A minibinder against ferredoxin–NADP reductase

The target was ferredoxin–NADP reductase from Oenococcus oeni, and the binder was a small protein of 81 residues.

Target sequence: MDNEIFDIAIIGAGPAGLFAQFYAGLRELKTALIEATPRIGGQITALYPEKTILDVAGFLGISGRDLVNELKLQTDLVDSKTFLNSEVTNLKKIASHFEIEINHHASFLAKSVIIASGNGSFSPRKIDVPGSSEAEQSGMLTYLLPGLSEVADKDFAVVGGGNTAVDYAVELIDHDCHVSLIHRRDNFRAMESSVTKLKNSRRTNFLTPMKITGLSPKKEKLEIELQSVPDGAVKRVSVDRLIGGFGFTASSRTINQWEEFPEQFNQGFLTNEAQMTSIAGIFAIGDASIYPGKSDLIATAFGEAPTAINQAVNYFDPDRGGPQHSTSLNKKEVFKHDRIKSRYNS

Starting binder: SEKVTIRIEGDSPEALEKALYEILERALELGGEVFIEWEGNELTIEVEGLPKEALERIKELAEKIARETGVKVKIRIKEEK

Modelled complex:
């Protein structure tokens, strides 16, 4: 993300966000699609993968999974960037741009923002011990895997006993890290093959049964104070990073933590007919938006996405001109897709 | 200020995933806040921020899912005084 300025940052990879990403690509805009979870699809993938949806135009019934797959095929036709495992933790206006903070320490710039995260959000469950706020602020305590390109030989601690913690530990070992796995019980409740892989690795150190009682960020390392669960004995370890793997909190309410936080009504961001919020350059679509006469339907969100994209362009680049019909797009890129080639070659 | 804790245990990851999604959907529709932790074949779901009537509806849904899928469900509602 270094020195890169996006035209549009799209927050949330549900159906609304995916379609906005595709449409922005048709406008040849530089976009970032940002999703807090490990996968696209939003609530549909999380809640309704097998449910048949009857009210999406162009389909005589489609499962939630298949709908998300079709939207992904559309996004594959355009050149865009998707950032998974990336929670937007702050939004700040800086000159004519917005700074989007990811996971409390990474950031990038965008000329405009589209909020497409629905009326709920997913965030990791956080540890609350002495020093945890300071450790998180320093970047030494996180709740999602870091970028893995430069982590070899780093010392990580992972805390938790379920699938999330074990999956994090396996991924880190696969990238040549050393991992101390901390859990309050000797047994892990995760996929047996993954636990066996960790037990067979010389890069894994099991610190069980133990609980974290304090965190102290030092200049280069994080000191973790541990307490043995059976007898209370205290132990200290020093690592480069600690990752919490306690699962996730899902909330129906938008978190009021952003510096640029648009006006809300009934858990939605108030928008005008341009899908613009109370903050110029910030737009909302899908279940994240509310306005008189709004229907919270996927079909409605699909209409809102082009409006928001085109009005964002008018906001940051009014000389660019109006929207083009899809028939004016580069057919060479569209026809590279096997599904479309089959339809036109027959 | 009341919360319901639902522990779901079963040998089928697909059944546990379906139970999670149904309970989460209902809790979010009602405006609740949901904590989710998955440990092997055991799923813990805590729902808070809902009135007692809504928490009882969540409990009833969890019991229905247990009858339909065969997963084992243990439910506790905790009242704050």
């Amino acid at each position: 993300m270094d020195n890169e300025i996006f035209d549009i940052a799209i927050i949330g990879a549900g159906p609304a966000g995916l379609f906005a990403q595709f449409y922005a690509g048709l406008r040849e805009l530089k976009t970032a699609l940002i999703e807090a979870t490990p996968r696209i699809g939003g609530q549909i993938t999380a809640l309704y993968p097998e449910k048949t949806i009857l009210d999406v135009a162009g389909f005589l019934g489609i499962s939630g999974r298949d709908l998300v797959n079709e939207l992904k095929l559309q996004t594959d036709l355009v050149d865009s960037k998707t950032f998974l495992n990336s929670e937007v933790t702050n939004l700040k206006k800086i000159a004519s741009h917005f700074e989007i903070e990811i996971n409390h320490h990474a950031s990038f710039l965008a000329k405009s923002v589209i909020i497409a995260s629905g009326n709920g959000s997913f965030s990791p469950r956080k540890i609350d011990v002495p020093g945890s706020s300071e450790a998180e602020q320093s970047g030494m305590l996180t709740y999602l895997l870091p970028g893995l390109s430069e982590v070899a030989d780093k010392d990580f601690a992972v805390v938790g006993g379920g699938n999330t913690a074990v999956d994090y530990a396996v991924e880190l070992i696969d990238h040549d890290c050393h991992v101390s796995l901390i859990h309050r019980r000797d047994n892990f409740r995760a996929m047996e093959s993954s636990v066996t892989k960790l037990k067979n690795s010389r890069r894994t150190n099991f610190l069980t049964p133990m609980k974290i009682t304090g965190l102290s960020p030092k200049k280069e390392k994080l000191e973790i104070e541990l307490q043995s669960v059976p007898d209370g004995a205290v132990k200290r370890v020093s690592v480069d990073r600690l990752i919490g793997g306690f699962g996730f909190t899902a909330s129906s309410r938008t978190i009021n933590q952003w510096e640029e936080f648009p006006e809300q009504f009934n858990q939605g961001f108030l928008t005008n007919e341009a899908q613009m919020t109370s903050i110029a350059g910030i737009f909302a679509i899908g279940d994240a938006s509310i306005y008189p006469g709004k229907s919270d339907l996927i079909a409605t969100a699909f209409g809102e996405a082009p409006t928001a994209i085109n009005q964002a362009v008018n906001y940051f680049d009014p000389d660019r001109g109006g929207p083009q019909h899809s028939t004016s797009l580069n057919k060479k890129e569209v026809f590279k897709h096997d599904r479309i080639k089959s339809r036109y070659n027959s | 200020s009341e919360k319901v804790t639902i522990r779901i245990e079963g040998d089928s990851p697909e059944a546990l995933e379906k139970a999670l999604y149904e309970i989460l959907e209902r809790a979010l529709e009602l405006g609740g806040e949901v904590f989710i932790e998955w440990e092997g074949n055991e799923l813990t779901i805590e729902v808070e921020g809902l009135p007692k009537e809504a928490l009882e509806r969540i409990k009833e849904l969890a019991e229905k899912i247990a009858r339909e899928t065969g997963v084992k469900v243990k439910i506790r509602i905790k009242e704050e005084k």

The target's site comprised a strand from Phe248 to Ser251 with its flanking loops, the nearby side chains of Leu47, Tyr48 and Phe122, and polar residues including Arg125, Asn163, Thr164 and Arg189. All structures and binding effects described here were computed, not measured.

The starting design had no reliably predicted placement on the target. Each step edited the best design so far, called the incumbent. Residues below belong to the binder unless assigned to the target.

1. The first step put histidine in place of Phe35, in the second strand, and tryptophan in place of Gly40, in a loop. Neither old residue had dependable contacts. The variant was predicted to bind as poorly as the incumbent and was dropped.

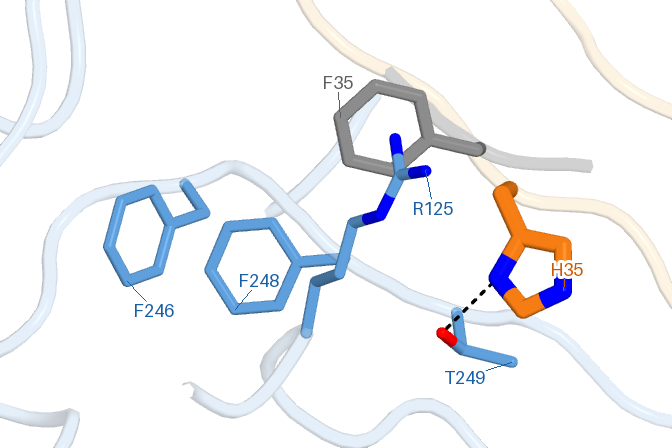
Histidine (orange) in place of Phe35 (gray), with target residues Arg125, Phe246, Phe248 and Thr249 (blue). Each close-up shows one of several predicted models, with close polar atoms joined by dashes; a bond that most other predictions lack is treated as absent in the text.

2. Leucine in place of Glu29, in the first helix, came with valine in place of Gly40, both at positions without established partners. The computed verdict was neutral. The added nonpolar surface brought no definite placement, and the incumbent stayed.

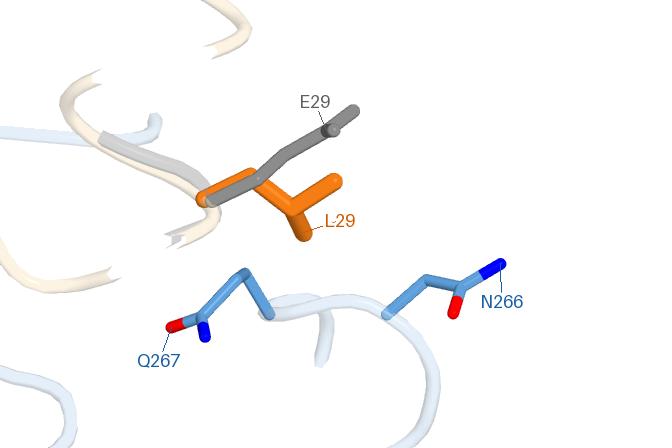
Leucine in place of Glu29, old binder overlaid on the new pose, with target Asn266 and Gln267.

3. Tyrosines went in place of Glu29 and Phe35, neither of which had a known contact. After these edits, the binder was expected to bind as poorly as before, and they were set aside.

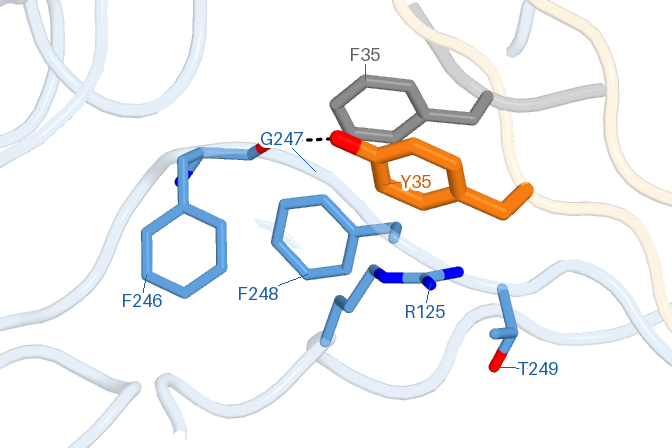
Tyrosine in place of Phe35, with target Arg125 and Phe246 through Thr249.

4. This variant carried tyrosines in place of Leu24, in the first helix, and Phe35, again with no trustworthy contacts beforehand. The change was modelled as neutral for binding and was not kept.

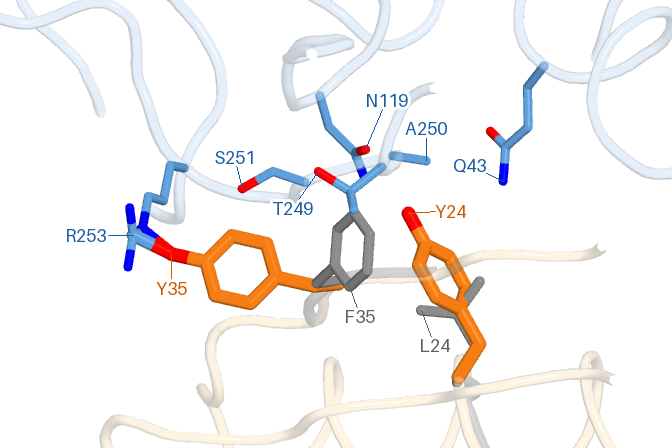
Tyrosines in place of Leu24 and Phe35, binders overlaid, with target Gln43, Asn119, Thr249 and Ser251.

5. Tyrosines went in place of Phe35 and Trp38, two second-strand residues without settled partners. The variant was predicted to be as poor a binder as the incumbent, and its placement remained uncertain. It nevertheless became the incumbent, so both tyrosines were carried forward.

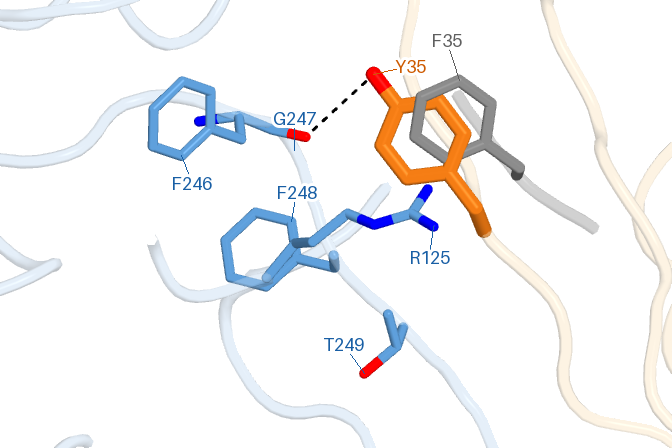
Tyrosine in place of Phe35, with target Arg125, Phe246, Gly247 and Phe248.

6. Tryptophans were tried in place of Tyr21, in the first helix, and Tyr38, whose contacts were undefined. The computed verdict was neutral. Larger rings did not settle the binder on the target, and both were discarded.

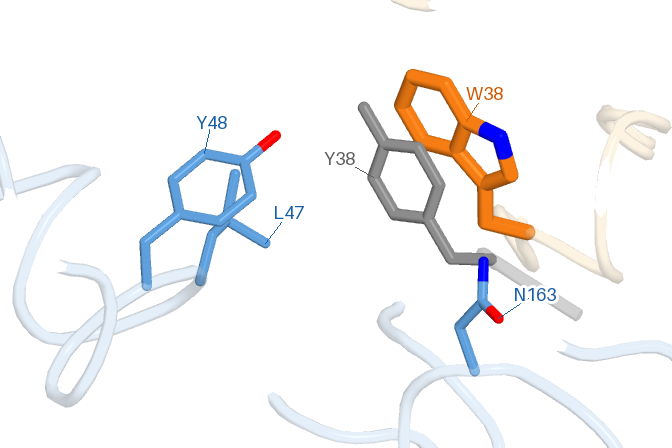
Tryptophan in place of Tyr38, with target Leu47, Tyr48 and Asn163.

7. Tyrosine in place of Glu29, which still had no clear partner, was tried alone. After this exchange of a charge for a ring, predicted binding remained equally poor, and the incumbent stood.

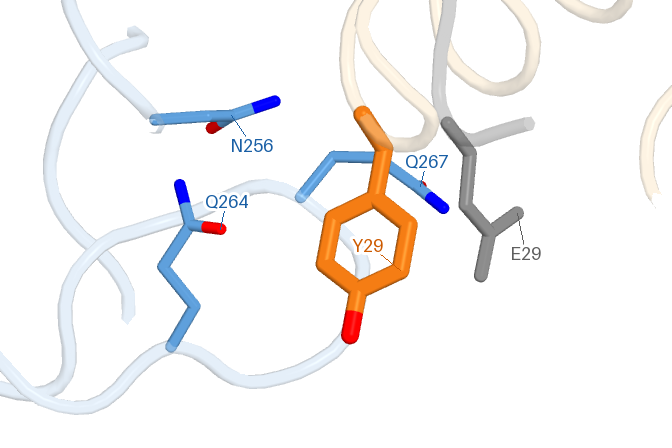
Tyrosine in place of Glu29, with target Asn256, Gln264 and Gln267.

8. The next variant had leucine in place of Tyr21 and tryptophan in place of Tyr38; neither tyrosine had assignable contacts. The change was modelled as neutral, left the placement unresolved and was dropped.

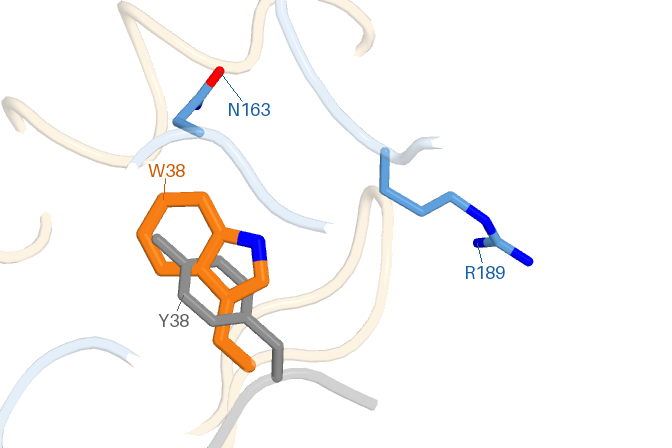
Tryptophan in place of Tyr38, binders overlaid, with target Asn163 and Arg189.

9. Phenylalanine went in place of Ile36, a second-strand residue with no dependable contacts. The variant was predicted to be a far better binder than the incumbent and replaced it. Phe36 nestled against the target's Leu47, Phe122 and Phe248, and its backbone hydrogen-bonded to that of target Phe248. The ring probably filled this hydrophobic patch better than the shorter, branched isoleucine, holding the strand where it could pair with the target's strand.

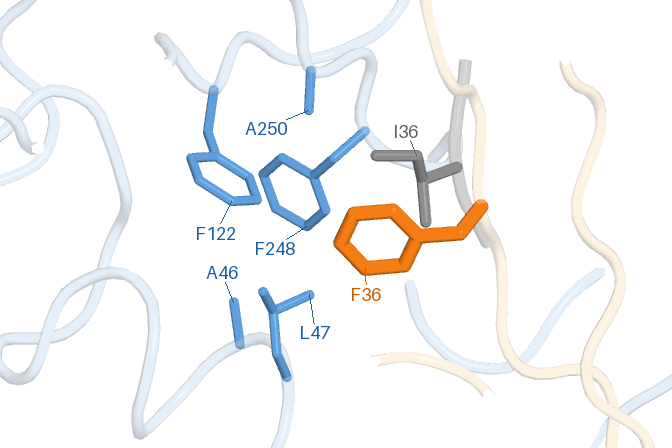
Phenylalanine in place of Ile36, with target Leu47, Phe122 and Phe248.

10. This step combined methionine in place of Glu25 and valine in place of Leu28, in the first helix, with valine in place of Ala54, in the second. Only Leu28 had touched the target steadily, at Ala250, Ser251 and Ser252. The computed verdict was a loss, and the incumbent stayed. Val28 kept those partners and added a backbone hydrogen bond to target Ser252, Met25 grazed target Gln43 and Asn119, and Val54 made no lasting contact. Pro13, Glu17 and Tyr21 gained contacts, while Glu33 parted from target Thr249 and Tyr35 from target Gly247 and Phe248. The binder may have shifted unfavorably, but no single edit could be blamed.

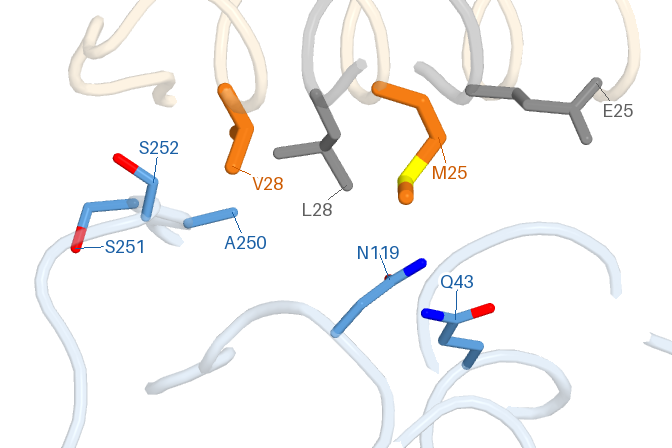
Valine in place of Leu28 and methionine in place of Glu25, with target Gln43, Asn119 and Ala250 through Ser252.

11. Isoleucine went in place of Phe36, tryptophan in place of Tyr38 and aspartate in place of Glu39. The old residues had supplied, respectively, the ring on the hydrophobic patch, a backbone hydrogen bond with target Asn163 and a salt bridge with target Arg189. After these edits, the binder was expected to bind far more loosely, and they were rejected. No reliable placement remained. Losing the ring was probably enough, since the design from step 5, with Ile36, had also lacked one.

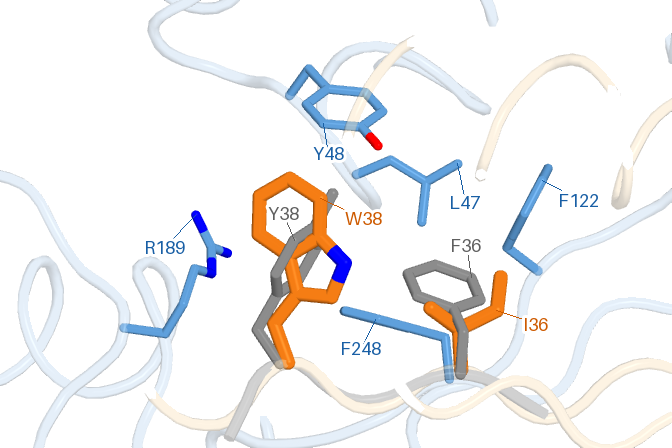
Isoleucine in place of Phe36 and tryptophan in place of Tyr38, binders overlaid, with target Leu47, Phe122, Arg189 and Phe248.

12. This variant had tyrosine in place of Glu29, phenylalanine in place of Tyr38 and tryptophan in place of Thr44, in the third strand. Only Tyr38 had a steady contact, its backbone bond with target Asn163. The change was modelled as roughly neutral and was not kept. Phe38 preserved that bond and lay against target Tyr48 and Asn163, Tyr29 reached target Gln267, and Trp44 found no partner. Leu20 lost target Leu47, and Tyr35 moved its hydrogen bond from target Gly247 to Phe246. The hydroxyl of Tyr38 seemed dispensable, as would suit a bond made through the backbone.

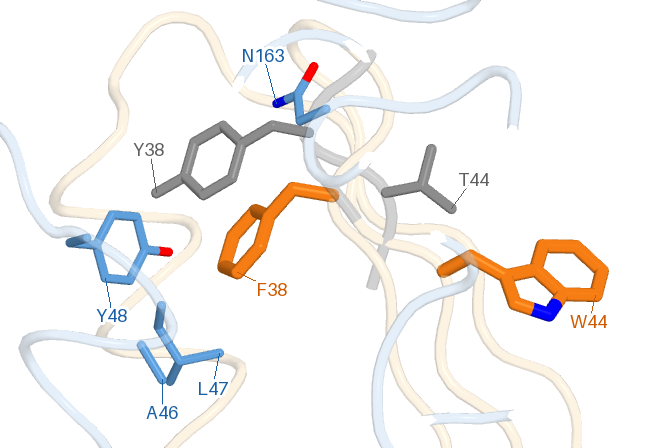
Phenylalanine in place of Tyr38 and tryptophan in place of Thr44, with target Leu47, Tyr48 and Asn163.

13. Tryptophans in place of Leu28 and Tyr38 accompanied isoleucine in place of Phe36. Leu28 had rested on target Ala250 through Ser252, Tyr38 had bonded to target Asn163, and Phe36 had covered the hydrophobic patch. The variant was predicted to be a far worse binder than the incumbent and was discarded. Its placement became uncertain, suggesting that large rings elsewhere could not stand in for Phe36, although the tryptophans' own effects were not isolated.

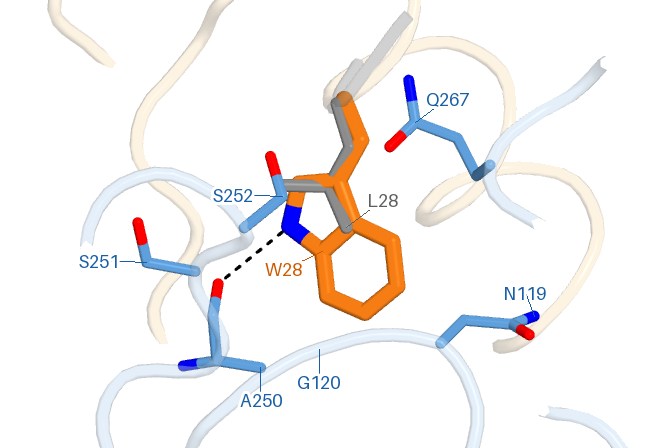
Tryptophan in place of Leu28, binders overlaid, with target Asn119, Ala250 through Ser252 and Gln267.

14. Phenylalanine went in place of Ile8, in the first strand, and tyrosine in place of Thr44. Neither old residue had steadily touched the target. The computed verdict was a gain, and the variant became the incumbent. The new rings made no steady target contact either. However, Glu37 gained hydrogen bonds to target Thr164 and the backbone of target Gly247. Tyr35 exchanged its contacts with target Gly247 and Phe248 for a hydrogen bond to the backbone of target Phe246, and Leu20 lost target Leu47. The pair may have acted indirectly, through the packing of the binder's sheet.

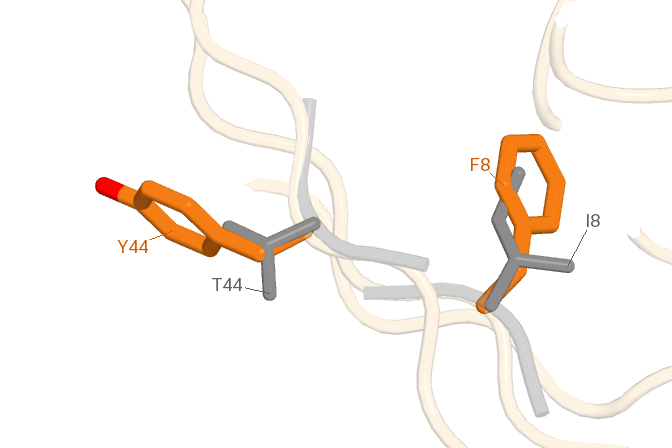
Phenylalanine in place of Ile8 and tyrosine in place of Thr44, with no target residue near enough to draw.

15. Arginine went in place of Tyr21, which had leaned on target Tyr48, and valine in place of Ala54, which had no steady partner. After these edits, the binder was expected to bind about as before, and the incumbent stayed. Neither new residue held a target contact. Tyr35 regained target Phe248, Leu28 lost target Ser252, and Glu37 lost the bonds gained in step 14, so those bonds alone probably did not explain that step's gain.

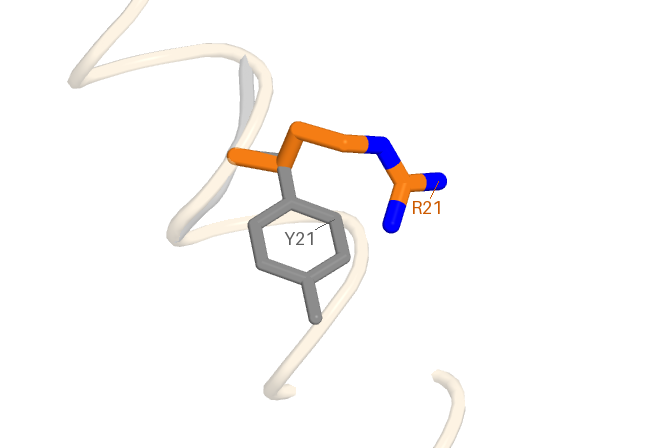
Arginine in place of Tyr21, binders overlaid, with no target residue near enough to draw.

The best design came from step 14 and differed from the start by Phe8, Tyr35, Phe36, Tyr38 and Tyr44. It was predicted to bind far better than the start, though its modelled interface was still weak.

Final binder: SEKVTIRFEGDSPEALEKALYEILERALELGGEVYFEYEGNELYIEVEGLPKEALERIKELAEKIARETGVKVKIRIKEEK

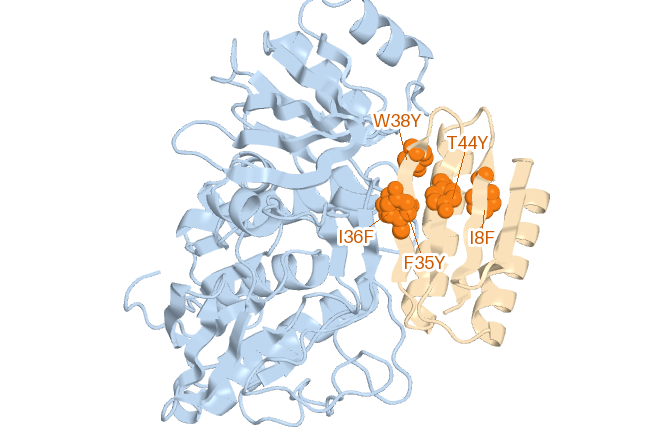
The final complex, with the target pale blue, the binder pale orange and side chains that differ from the start as orange spheres.

The predictions favored a binder whose second strand paired with the target's strand, Val34 and Phe36 bonding through their backbones to target Ala250 and Phe248. The clearest preference was for phenylalanine at position 36, against target Leu47, Phe122 and Phe248, seen with Tyr35 and Tyr38 already present. Phe8 and Tyr44 helped as a pair without steady target contact.

Other features were present in the model but not shown to be necessary. Tyr35 lay against target Arg125, Glu37 hydrogen-bonded around target Asn163 and Thr164, and the backbone of Gly40 bonded to target Asn163 and Arg189. The acidic Glu39 and Glu46 met target Arg189 and Arg125, and Leu28 covered target Ala250 through Ser252. Position 38 appeared to accept tyrosine or phenylalanine. The predictions argued against combining Met25, Val28 and Val54, against expecting bulk alone to help, and above all against isoleucine in place of Phe36.